# Nanobody mutations against a HicA family toxin

Nonpolar and charged side chains lie close together at this site on the type II toxin-antitoxin system HicA family toxin from Brachyspira intermedia. A binder has to cover leucines and a tyrosine while accommodating the acidic and basic groups around them, which are costly to remove from water without a partner.

The structures and binding effects described here are predicted by computation, and none is an experimental result.

Target sequence: MSKLILKDAKTIEKLLLLLELVQQRQKGSHAFYKHEDGRCTVITFHSSKVISRPLIRKILNEINLYVEEYNNLIEKL

Starting nanobody (VHH): QVQLVESGGGLVQAEGSLRLSCLVSGDTSDAVFYGWYRQAPGKQREFVARIEAFDNPNYADSVRGRFTISKDNSKKTLYLQMGSLQPEDTAVYYCRLKTFGSYWGQGTQVTVSS

Structure prediction before any mutation:
Amino acid sequence: MSKLILKDAKTIEKLLLLLELVQQRQKGSHAFYKHEDGRCTVITFHSSKVISRPLIRKILNEINLYVEEYNNLIEKL
Amino acid sequence: QVQLVESGGGLVQAEGSLRLSCLVSGDTSDAVFYGWYRQAPGKQREFVARIEAFDNPNYADSVRGRFTISKDNSKKTLYLQMGSLQPEDTAVYYCRLKTFGSYWGQGTQVTVSS
């Protein structure tokens, strides 16, 4: 069972773009991403800090991505 | 090199069913997802369904509940089971493998008559 790898918002954005979620709009530090299949999520950009584990888990749930799948992809980015 | 070859298209009456196949050959170690797309006459190509590496499927709203994407890794084949077909589903259907780039098949014609 794989532990969730933590990454900053820029790296999470690269993952969303790889999965072809497209930025819809940005309101302040909040950027909204949506896929044609209806999945959507939000990234909040704060300096270079890693995104907390609960927030990354929430993003994965919203985009229907398993932790092991996420870990495999994120390490290549 | 990766090659994708679709098959299983044809003419079917409304409310009918078809199963499309996509034979995948070559090195797929960098696969991110597999998908089906379609292009109707005079329209842009649109997303239909995709299946990610751990077999989690996602669908366009217009086909959810009627189409099922699946993959058989032993046969290196991606499938699209299409049920409750309507004339609006008439299109050329394309198989796609997304890596850090993309590979596309040549397409297979599906025609749904009323």
């Amino acid at each position: 069972m794989s532990k969730l790898i933590l990454k900053d918002a820029k790296t999470i954005e690269k993952l969303l773009l790889l999965l072809e979620l497209v930025q819809q709009r940005q309101k302040g530090s909040h950027a909204f991403y949506k896929h044609e299949d209806g999945r959507c999520t939000v990234i909040t950009f704060h300096s270079s800090k890693v995104i907390s584990r609960p927030l990354i888990r929430k993003i994965l749930n919203e985009i229907n991505l398993y932790v092991e799948e996420y870990n495999n992809l994120i390490e290549k980015l | 090199q990766v090659q994708l070859v679709e098959s299983g298209g044809g003419l079917v009456q409304a409310e009918g069913s078809l199963r499309l196949s996509c034979l995948v050959s070559g090195d797929t170690s960098d696969a991110v997802f597999y998908g089906w797309y379609r292009q109707a006459p005079g329209k842009q190509r649109e997303f239909v369904a995709r299946i990610e590496a751990f077999d989690n499927p996602n669908y366009a709203d217009s086909v959810r509940g009627r189409f099922t994407i699946s993959k058989d890794n032993s046969k290196k084949t991606l499938y699209l089971q299409m049920g409750s077909l309507q004339p609006e589903d008439t299109a050329v259907y394309y198989c796609r493998l997304k890596t850090f780039g993309s590979y596309w098949g040549q397409g297979t014609q599906v025609t749904v008559s009323s």

Residues are numbered sequentially along each chain, not by an antibody scheme. Every mutation is in the binder, and each trial is compared with the baseline, the best design up to that point.

## Asparagine 56 to proline, tyrosine 59 to phenylalanine, arginine 96 to leucine

This trial ranks far lower than the starting design and yields no reliable pose. Originally, Asn56 in CDR2 hydrogen-bonds to the target's Asn64 backbone and Glu69, Arg96 in CDR3 forms a salt bridge with target Glu20, and Tyr59 is peripheral. Proline and leucine cannot supply those polar bonds, though neither can be blamed individually.

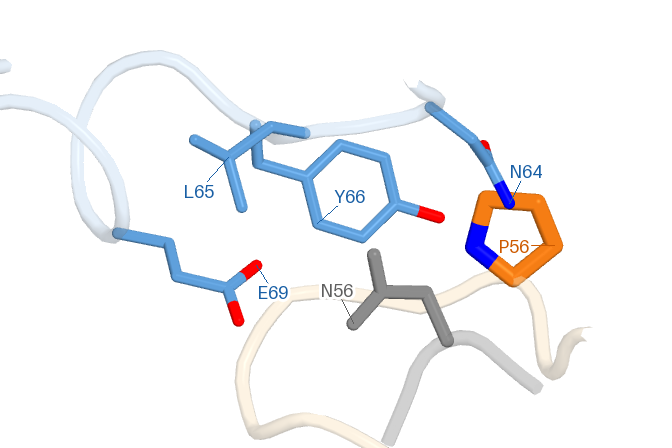
Asparagine 56 to proline, overlaid on the earlier pose near target Asn64, Tyr66 and Glu69, with the old side chain gray, the new orange and target residues blue. Dashes in these pictures mark polar contacts in a single prediction; a bond that most other predictions lack is treated as absent in the text.

## Valine 32 to isoleucine, alanine 53 to phenylalanine, phenylalanine 100 to tyrosine

The variant ranks lower, with an uncertain placement. In the baseline, Val32 (CDR1) and Phe100 (CDR3) cover the target's Leu18, and the Ala53 backbone bonds to target Glu69. All three replacements are larger, so crowding is a possible cause.

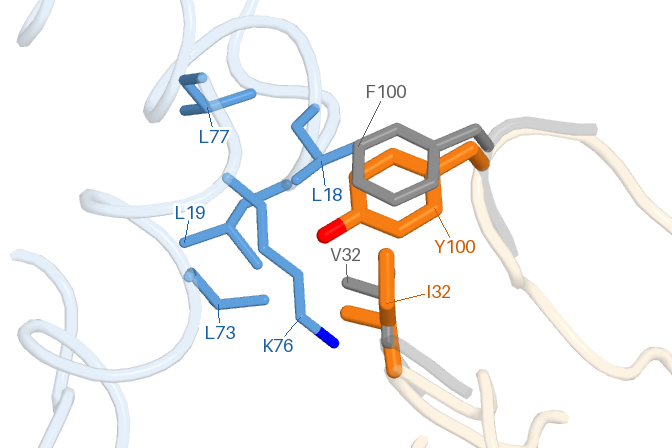
Valine 32 to isoleucine and phenylalanine 100 to tyrosine, with target Leu18, Leu73 and Lys76.

## Phenylalanine 54 to tyrosine

The ranking is essentially unchanged. This CDR2 ring still rests against the target's Glu68 and Glu69 but leaves Tyr66. The added hydroxyl finds no bonding partner on the target, and the baseline keeps phenylalanine.

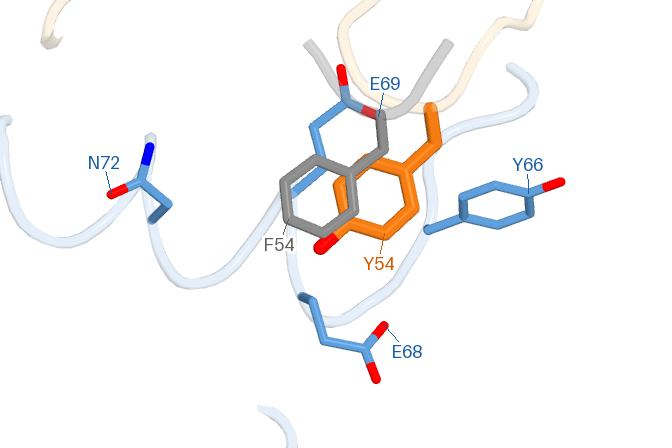
Phenylalanine 54 to tyrosine, beside target Tyr66, Glu68 and Glu69.

## Tyrosine 59 to aspartate

This mutation ranks higher and enters the baseline. Both side chains, at the edge of CDR2, only graze the target's Asp37, so the contacts do not explain the gain.

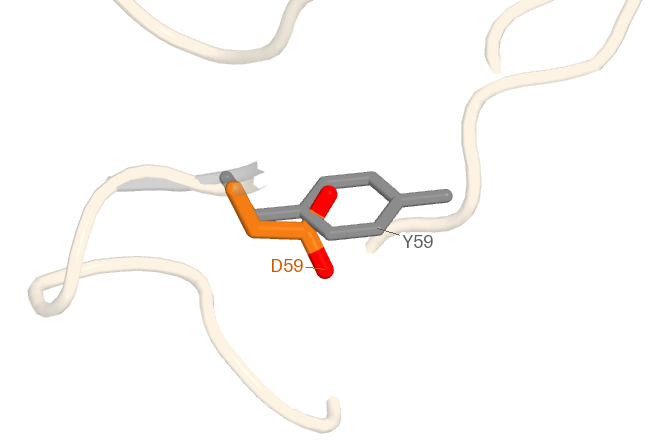
Tyrosine 59 to aspartate, with no target residue near enough to draw.

## Glutamate 52 to leucine, asparagine 58 to glutamine

The pair ranks far higher, and both mutations are carried forward. Glu52 in CDR2 makes a salt bridge with the target's Arg39 but also sits near the acidic Glu69. Leucine gives up the bridge and lies against Glu69, plausibly trading repulsion for close packing. Gln58 replaces the asparagine's bonds to target Arg39 and Asn64 with bonds to the backbone of Ile63 and Asn64. This trial cannot apportion the credit.

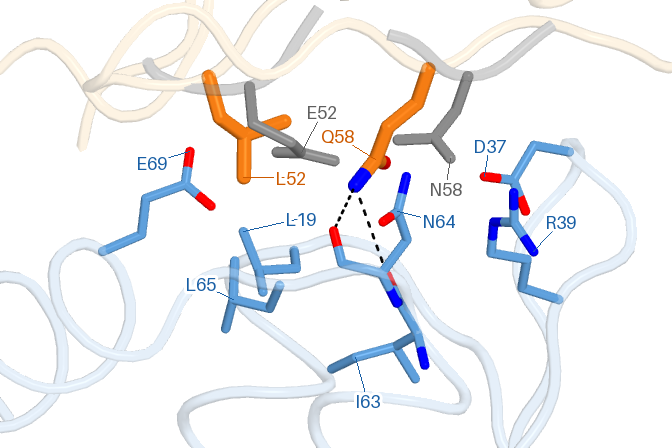
Glutamate 52 to leucine and asparagine 58 to glutamine, with target Arg39, Ile63, Asn64 and Glu69.

## Asparagine 56 to arginine

Arginine ranks lower. It keeps the bond to the target's Asn64 backbone and turns the hydrogen bond with Glu69 into a salt bridge, while the binder's Arg64 loses its bond to the target's Asp37 backbone. The local contacts look favorable, so the cost may lie in confining and dehydrating a long, charged side chain.

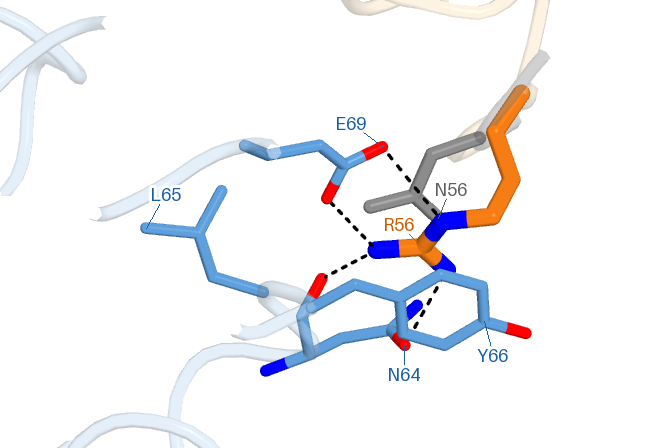
Asparagine 56 to arginine, among target Asn64, Tyr66 and Glu69.

## Asparagine 56 to arginine, glycine 101 to aspartate

Together these rank far lower. Arg56 again pairs with the target's Glu69, and CDR3 position 101 makes no lasting target contact as either residue. The binder's Arg50 and Gln58 lose bonds to target His35 and Ile63, respectively. Since the drop exceeds that for Arg56 alone, the aspartate may do indirect harm by restricting a flexible loop.

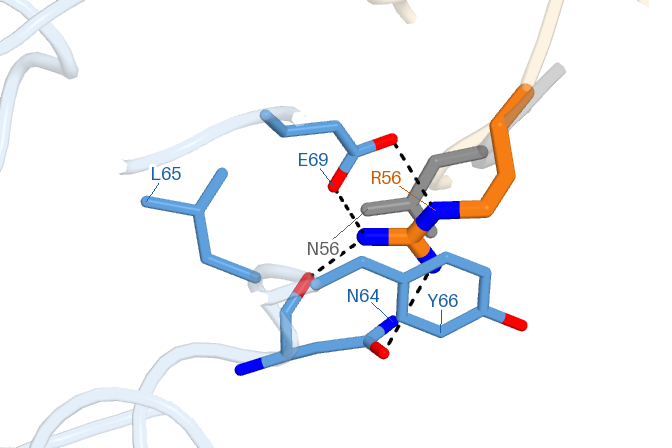
Asparagine 56 to arginine in the double mutant, with target Asn64, Tyr66 and Glu69.

## Arginine 50 to glutamine, glutamine 58 to asparagine, aspartate 59 to tyrosine

This combination ranks higher and becomes the baseline, keeping Leu52 and restoring the starting residues at 58 and 59. Arg50 in CDR2 bonds to the target's His35 and Leu19 backbone, whereas neutral Gln50 bonds to Arg39. Asn58 also lies against Arg39 and bonds to target Asn64, and Tyr59 remains marginal. Amides may suit the surroundings of Arg39 better than another positive charge, though the mutations are not separated here.

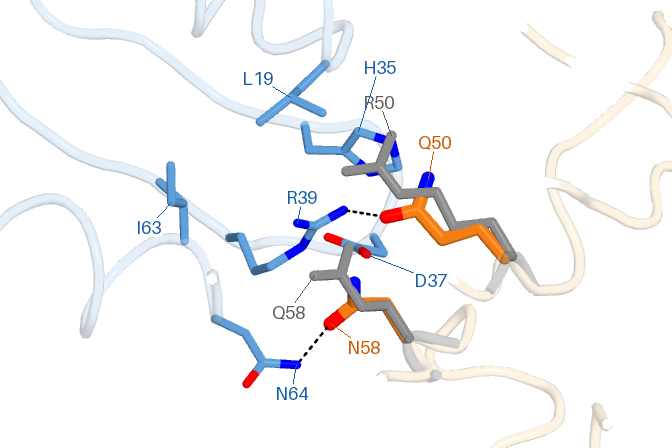
Arginine 50 to glutamine and glutamine 58 to asparagine, with target His35, Arg39 and Asn64.

## Phenylalanine 54 to leucine, phenylalanine 100 to proline

The result is about level with the baseline, which stays as it is. Leu54 keeps the ring's contacts with target Tyr66, Glu68 and Glu69 and adds a backbone bond to Glu69. Pro100 only brushes the target's Leu18 and leaves Lys76. Either neither ring is essential, or a gain offsets a loss.

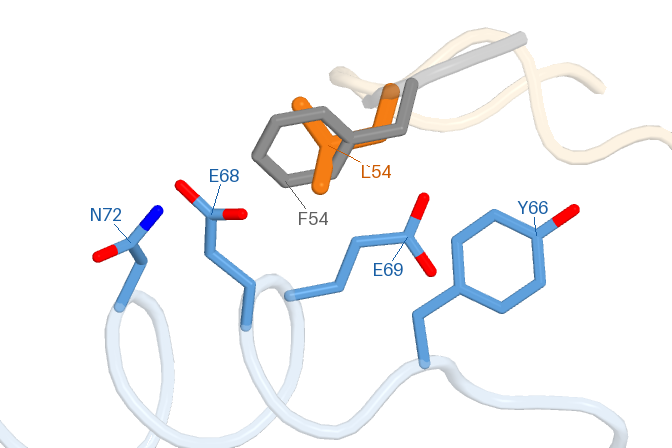
Phenylalanine 54 to leucine, next to target Tyr66, Glu68 and Glu69.

## Aspartate 30 to methionine

No clear change in rank follows, and the mutation is not kept. Asp30 in CDR1 makes only glancing contact with the target's Lys76, and methionine makes no persistent contact, suggesting that the position contributes little.

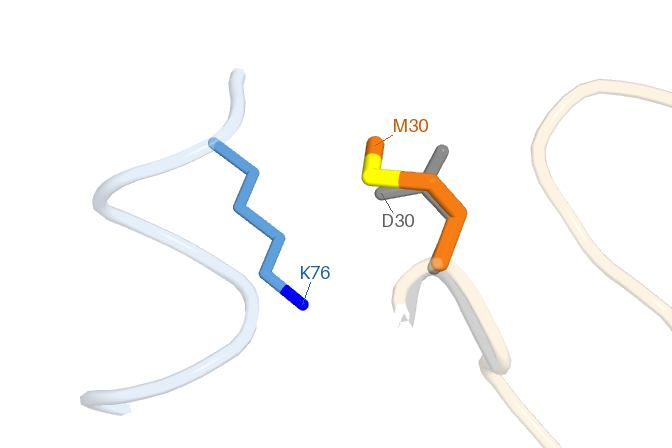
Aspartate 30 to methionine, near target Lys76.

## Asparagine 58 to glutamine

On its own, this mutation ranks far lower. Gln58 still lies against the target's Arg39 and reaches the Asn64 backbone, but the binder's Gln50 loses its bond to Arg39 and Asn56 loses one to Asn64. The extra methylene appears to disturb neighboring bonds. Glutamine was part of an earlier gain when position 50 held arginine, so its effect may depend on context.

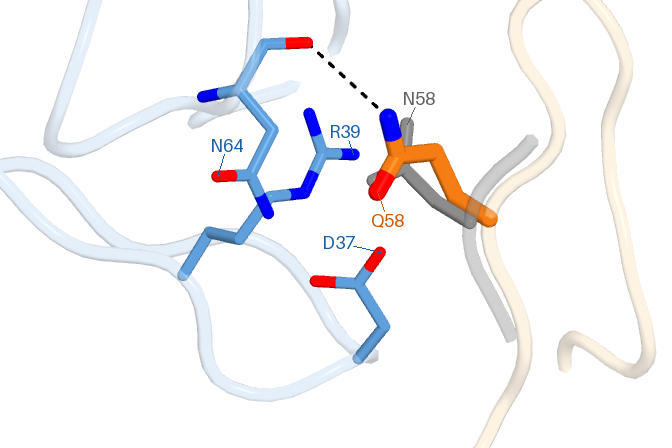
Asparagine 58 to glutamine, with target Asp37, Arg39 and Asn64.

## Asparagine 58 to serine

Serine also ranks far lower. It bonds to the target's Asp37 and abandons Arg39 and Asn64, while the binder's Asn56 loses its hold on target Tyr66 and Glu69. With both a longer and a shorter side chain ranking lower, asparagine seems to have the reach this arrangement needs.

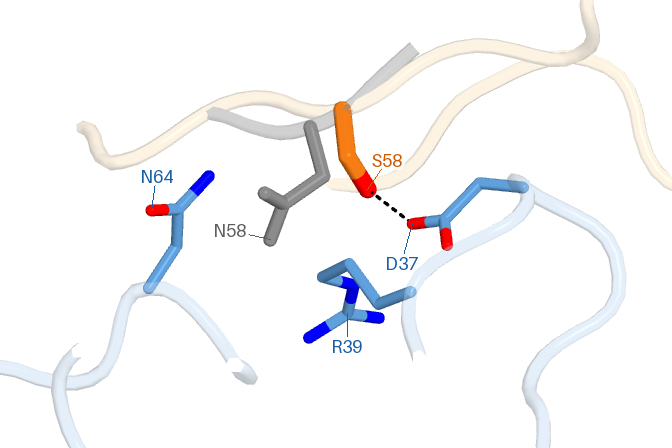
Asparagine 58 to serine, with target Asp37, Arg39 and Asn64.

## Phenylalanine 54 to asparagine, proline 57 to glycine, phenylalanine 100 to leucine

This set ranks lower. Asn54 keeps the target's Tyr66 and Glu69 but loses Glu68, Gly57 loses proline's backbone bond to target Asn64, and Leu100 scarcely reaches target Leu18. A similar retreat at 100 was tolerated before, which hints that reduced packing or added flexibility in CDR2 is responsible.

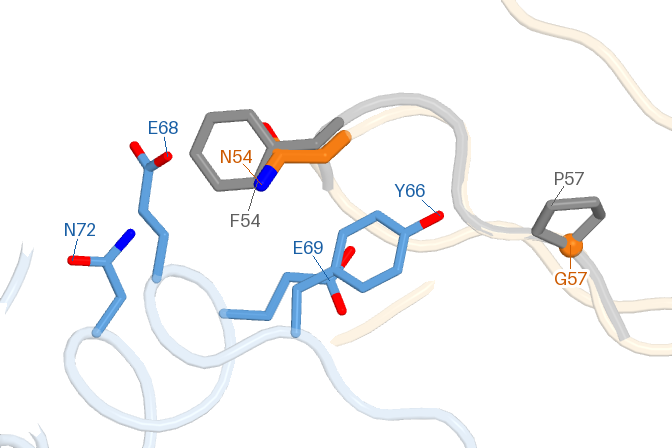
Phenylalanine 54 to asparagine and proline 57 to glycine, with target Tyr66, Glu68 and Glu69.

## Glutamine 50 to arginine, asparagine 56 to arginine, lysine 98 to leucine

The design ranks far lower and has no dependable pose. It replaces the amides that bond to target Arg39, Asn64 and Glu69, while Lys98 in CDR3 was only a fringe contact. Arg56 has already ranked lower alone and probably contributes.

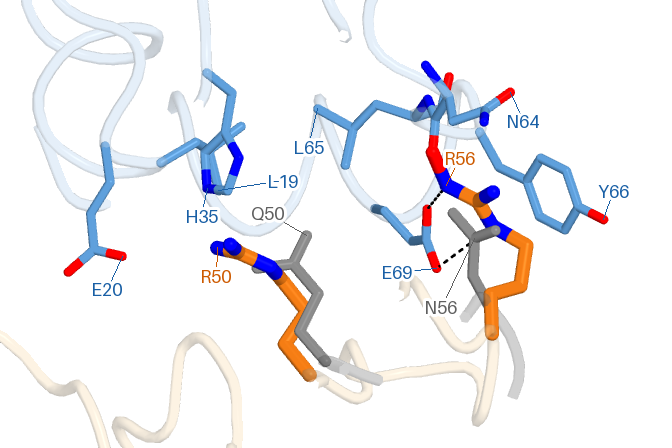
Glutamine 50 and asparagine 56 to arginine, with target His35, Asn64 and Glu69.

## Leucine 52 to tyrosine, asparagine 56 to tryptophan, threonine 99 to phenylalanine

The aromatic variant ranks lower. Tyr52 extends beyond the target's Glu69 to touch Leu19, Asn64 and Leu65 and bond to Arg39 and the Ile63 backbone. Trp56 lies along target residues 64 to 66 without any of asparagine's hydrogen bonds, and CDR3 position 99 stays peripheral. The broader packing may not repay the polar bonds lost at 56.

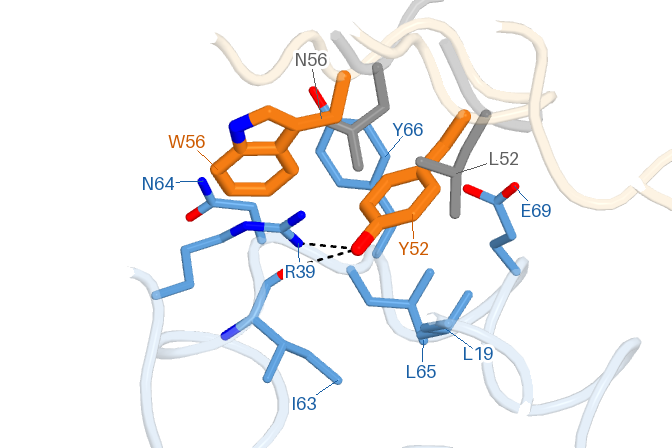
Leucine 52 to tyrosine and asparagine 56 to tryptophan, with target Arg39, Asn64, Tyr66 and Glu69.

## Glutamine 50 to arginine, leucine 52 to arginine

These mutations rank far lower, and the complex cannot be placed with confidence. They remove Gln50's bond to target Arg39 and Leu52's contact with target Glu69. Repulsion between the new arginines and the target's own is a plausible cause.

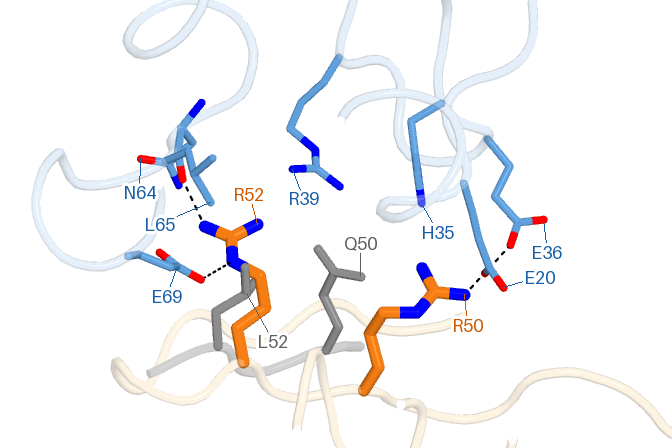
Glutamine 50 and leucine 52 to arginine, with target His35, Arg39 and Glu69.

## Leucine 52 to arginine, phenylalanine 54 to tryptophan, arginine 96 to isoleucine

This trial ranks far lower. Arg52 gains a salt bridge with the target's Glu69 but sits near Arg39, mirroring the conflict of the original glutamate. Trp54 loses target Glu68, Ile96 gives up the salt bridge with target Glu20, and the binder's Asn56 releases Glu69. Any of these could contribute.

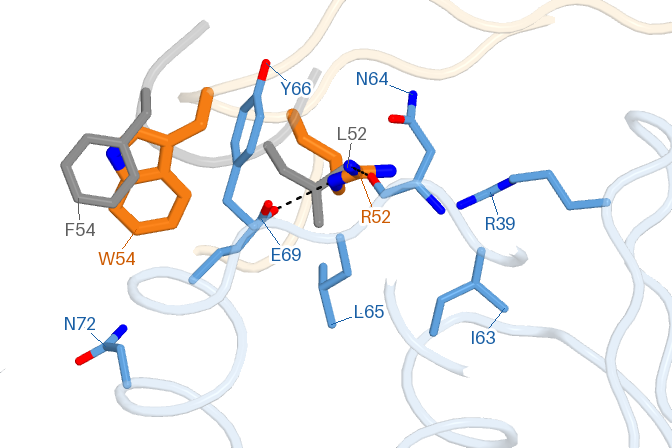
Leucine 52 to arginine and phenylalanine 54 to tryptophan, with target Arg39, Tyr66 and Glu69.

## Alanine 53 to arginine, asparagine 58 to glutamine

The double mutant ranks far lower. Arg53 loses alanine's backbone bond to the target's Glu69 and brings a positive charge near Lys76, and the binder's Gln50 again lets go of target Arg39. Gln58 alone causes a large drop, so the arginine's share is unclear.

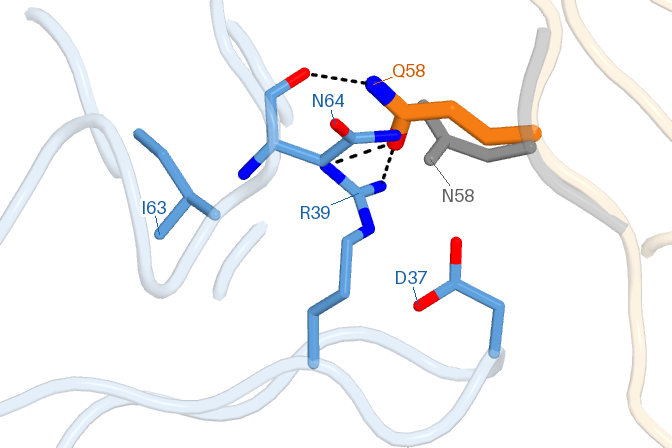
Asparagine 58 to glutamine in the double mutant, with target Arg39, Ile63 and Asn64.

## The resulting design and the site's preferences

The best design overall differs from the start only by arginine 50 to glutamine and glutamate 52 to leucine. It ranks far higher than the start, and its interface is predicted with confidence.

Final sequence: QVQLVESGGGLVQAEGSLRLSCLVSGDTSDAVFYGWYRQAPGKQREFVAQILAFDNPNYADSVRGRFTISKDNSKKTLYLQMGSLQPEDTAVYYCRLKTFGSYWGQGTQVTVSS

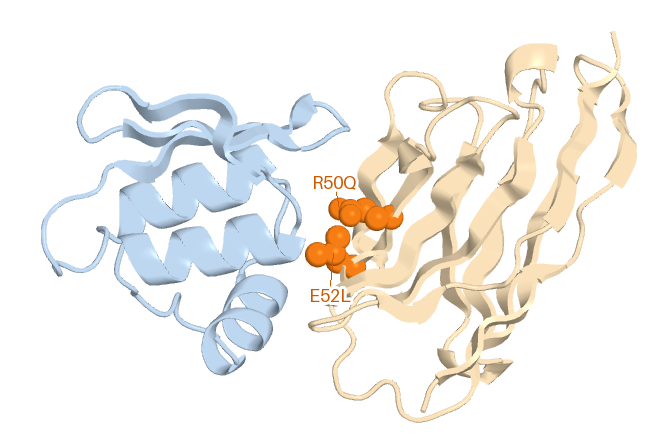
The whole final complex, with the target pale blue, the binder pale orange and side chains that differ from the start as orange spheres.

The predictions favor an interface centered on an uncharged stretch of CDR2. Position 52 lies between the target's Arg39 and Glu69, where either charge meets a like charge and a moderately sized nonpolar side chain appears to suit. Around it, the preferred amides are Gln50 for target Arg39, Asn56 for Asn64 and Glu69, and Asn58 for Arg39 and Asn64. The binder's Ala53 and Pro57 add backbone bonds, and position 54 accepts phenylalanine, tyrosine and probably leucine.

Outside CDR2, the binder's Val32, Phe33 and Phe100 cover the target's leucine patch, framework Phe47 rests on target residues 35 to 37, and Arg96 pairs with target Glu20. None of these is tested alone, although both variants lacking Arg96 rank far lower.

The predictions argue against charge at 52, arginine at 56, a longer or shorter side chain at 58 alongside Gln50, and probably arginine at 50 or added bulk at 53. A new salt bridge or broader packing is not expected to strengthen binding if it disrupts the amide hydrogen bonds.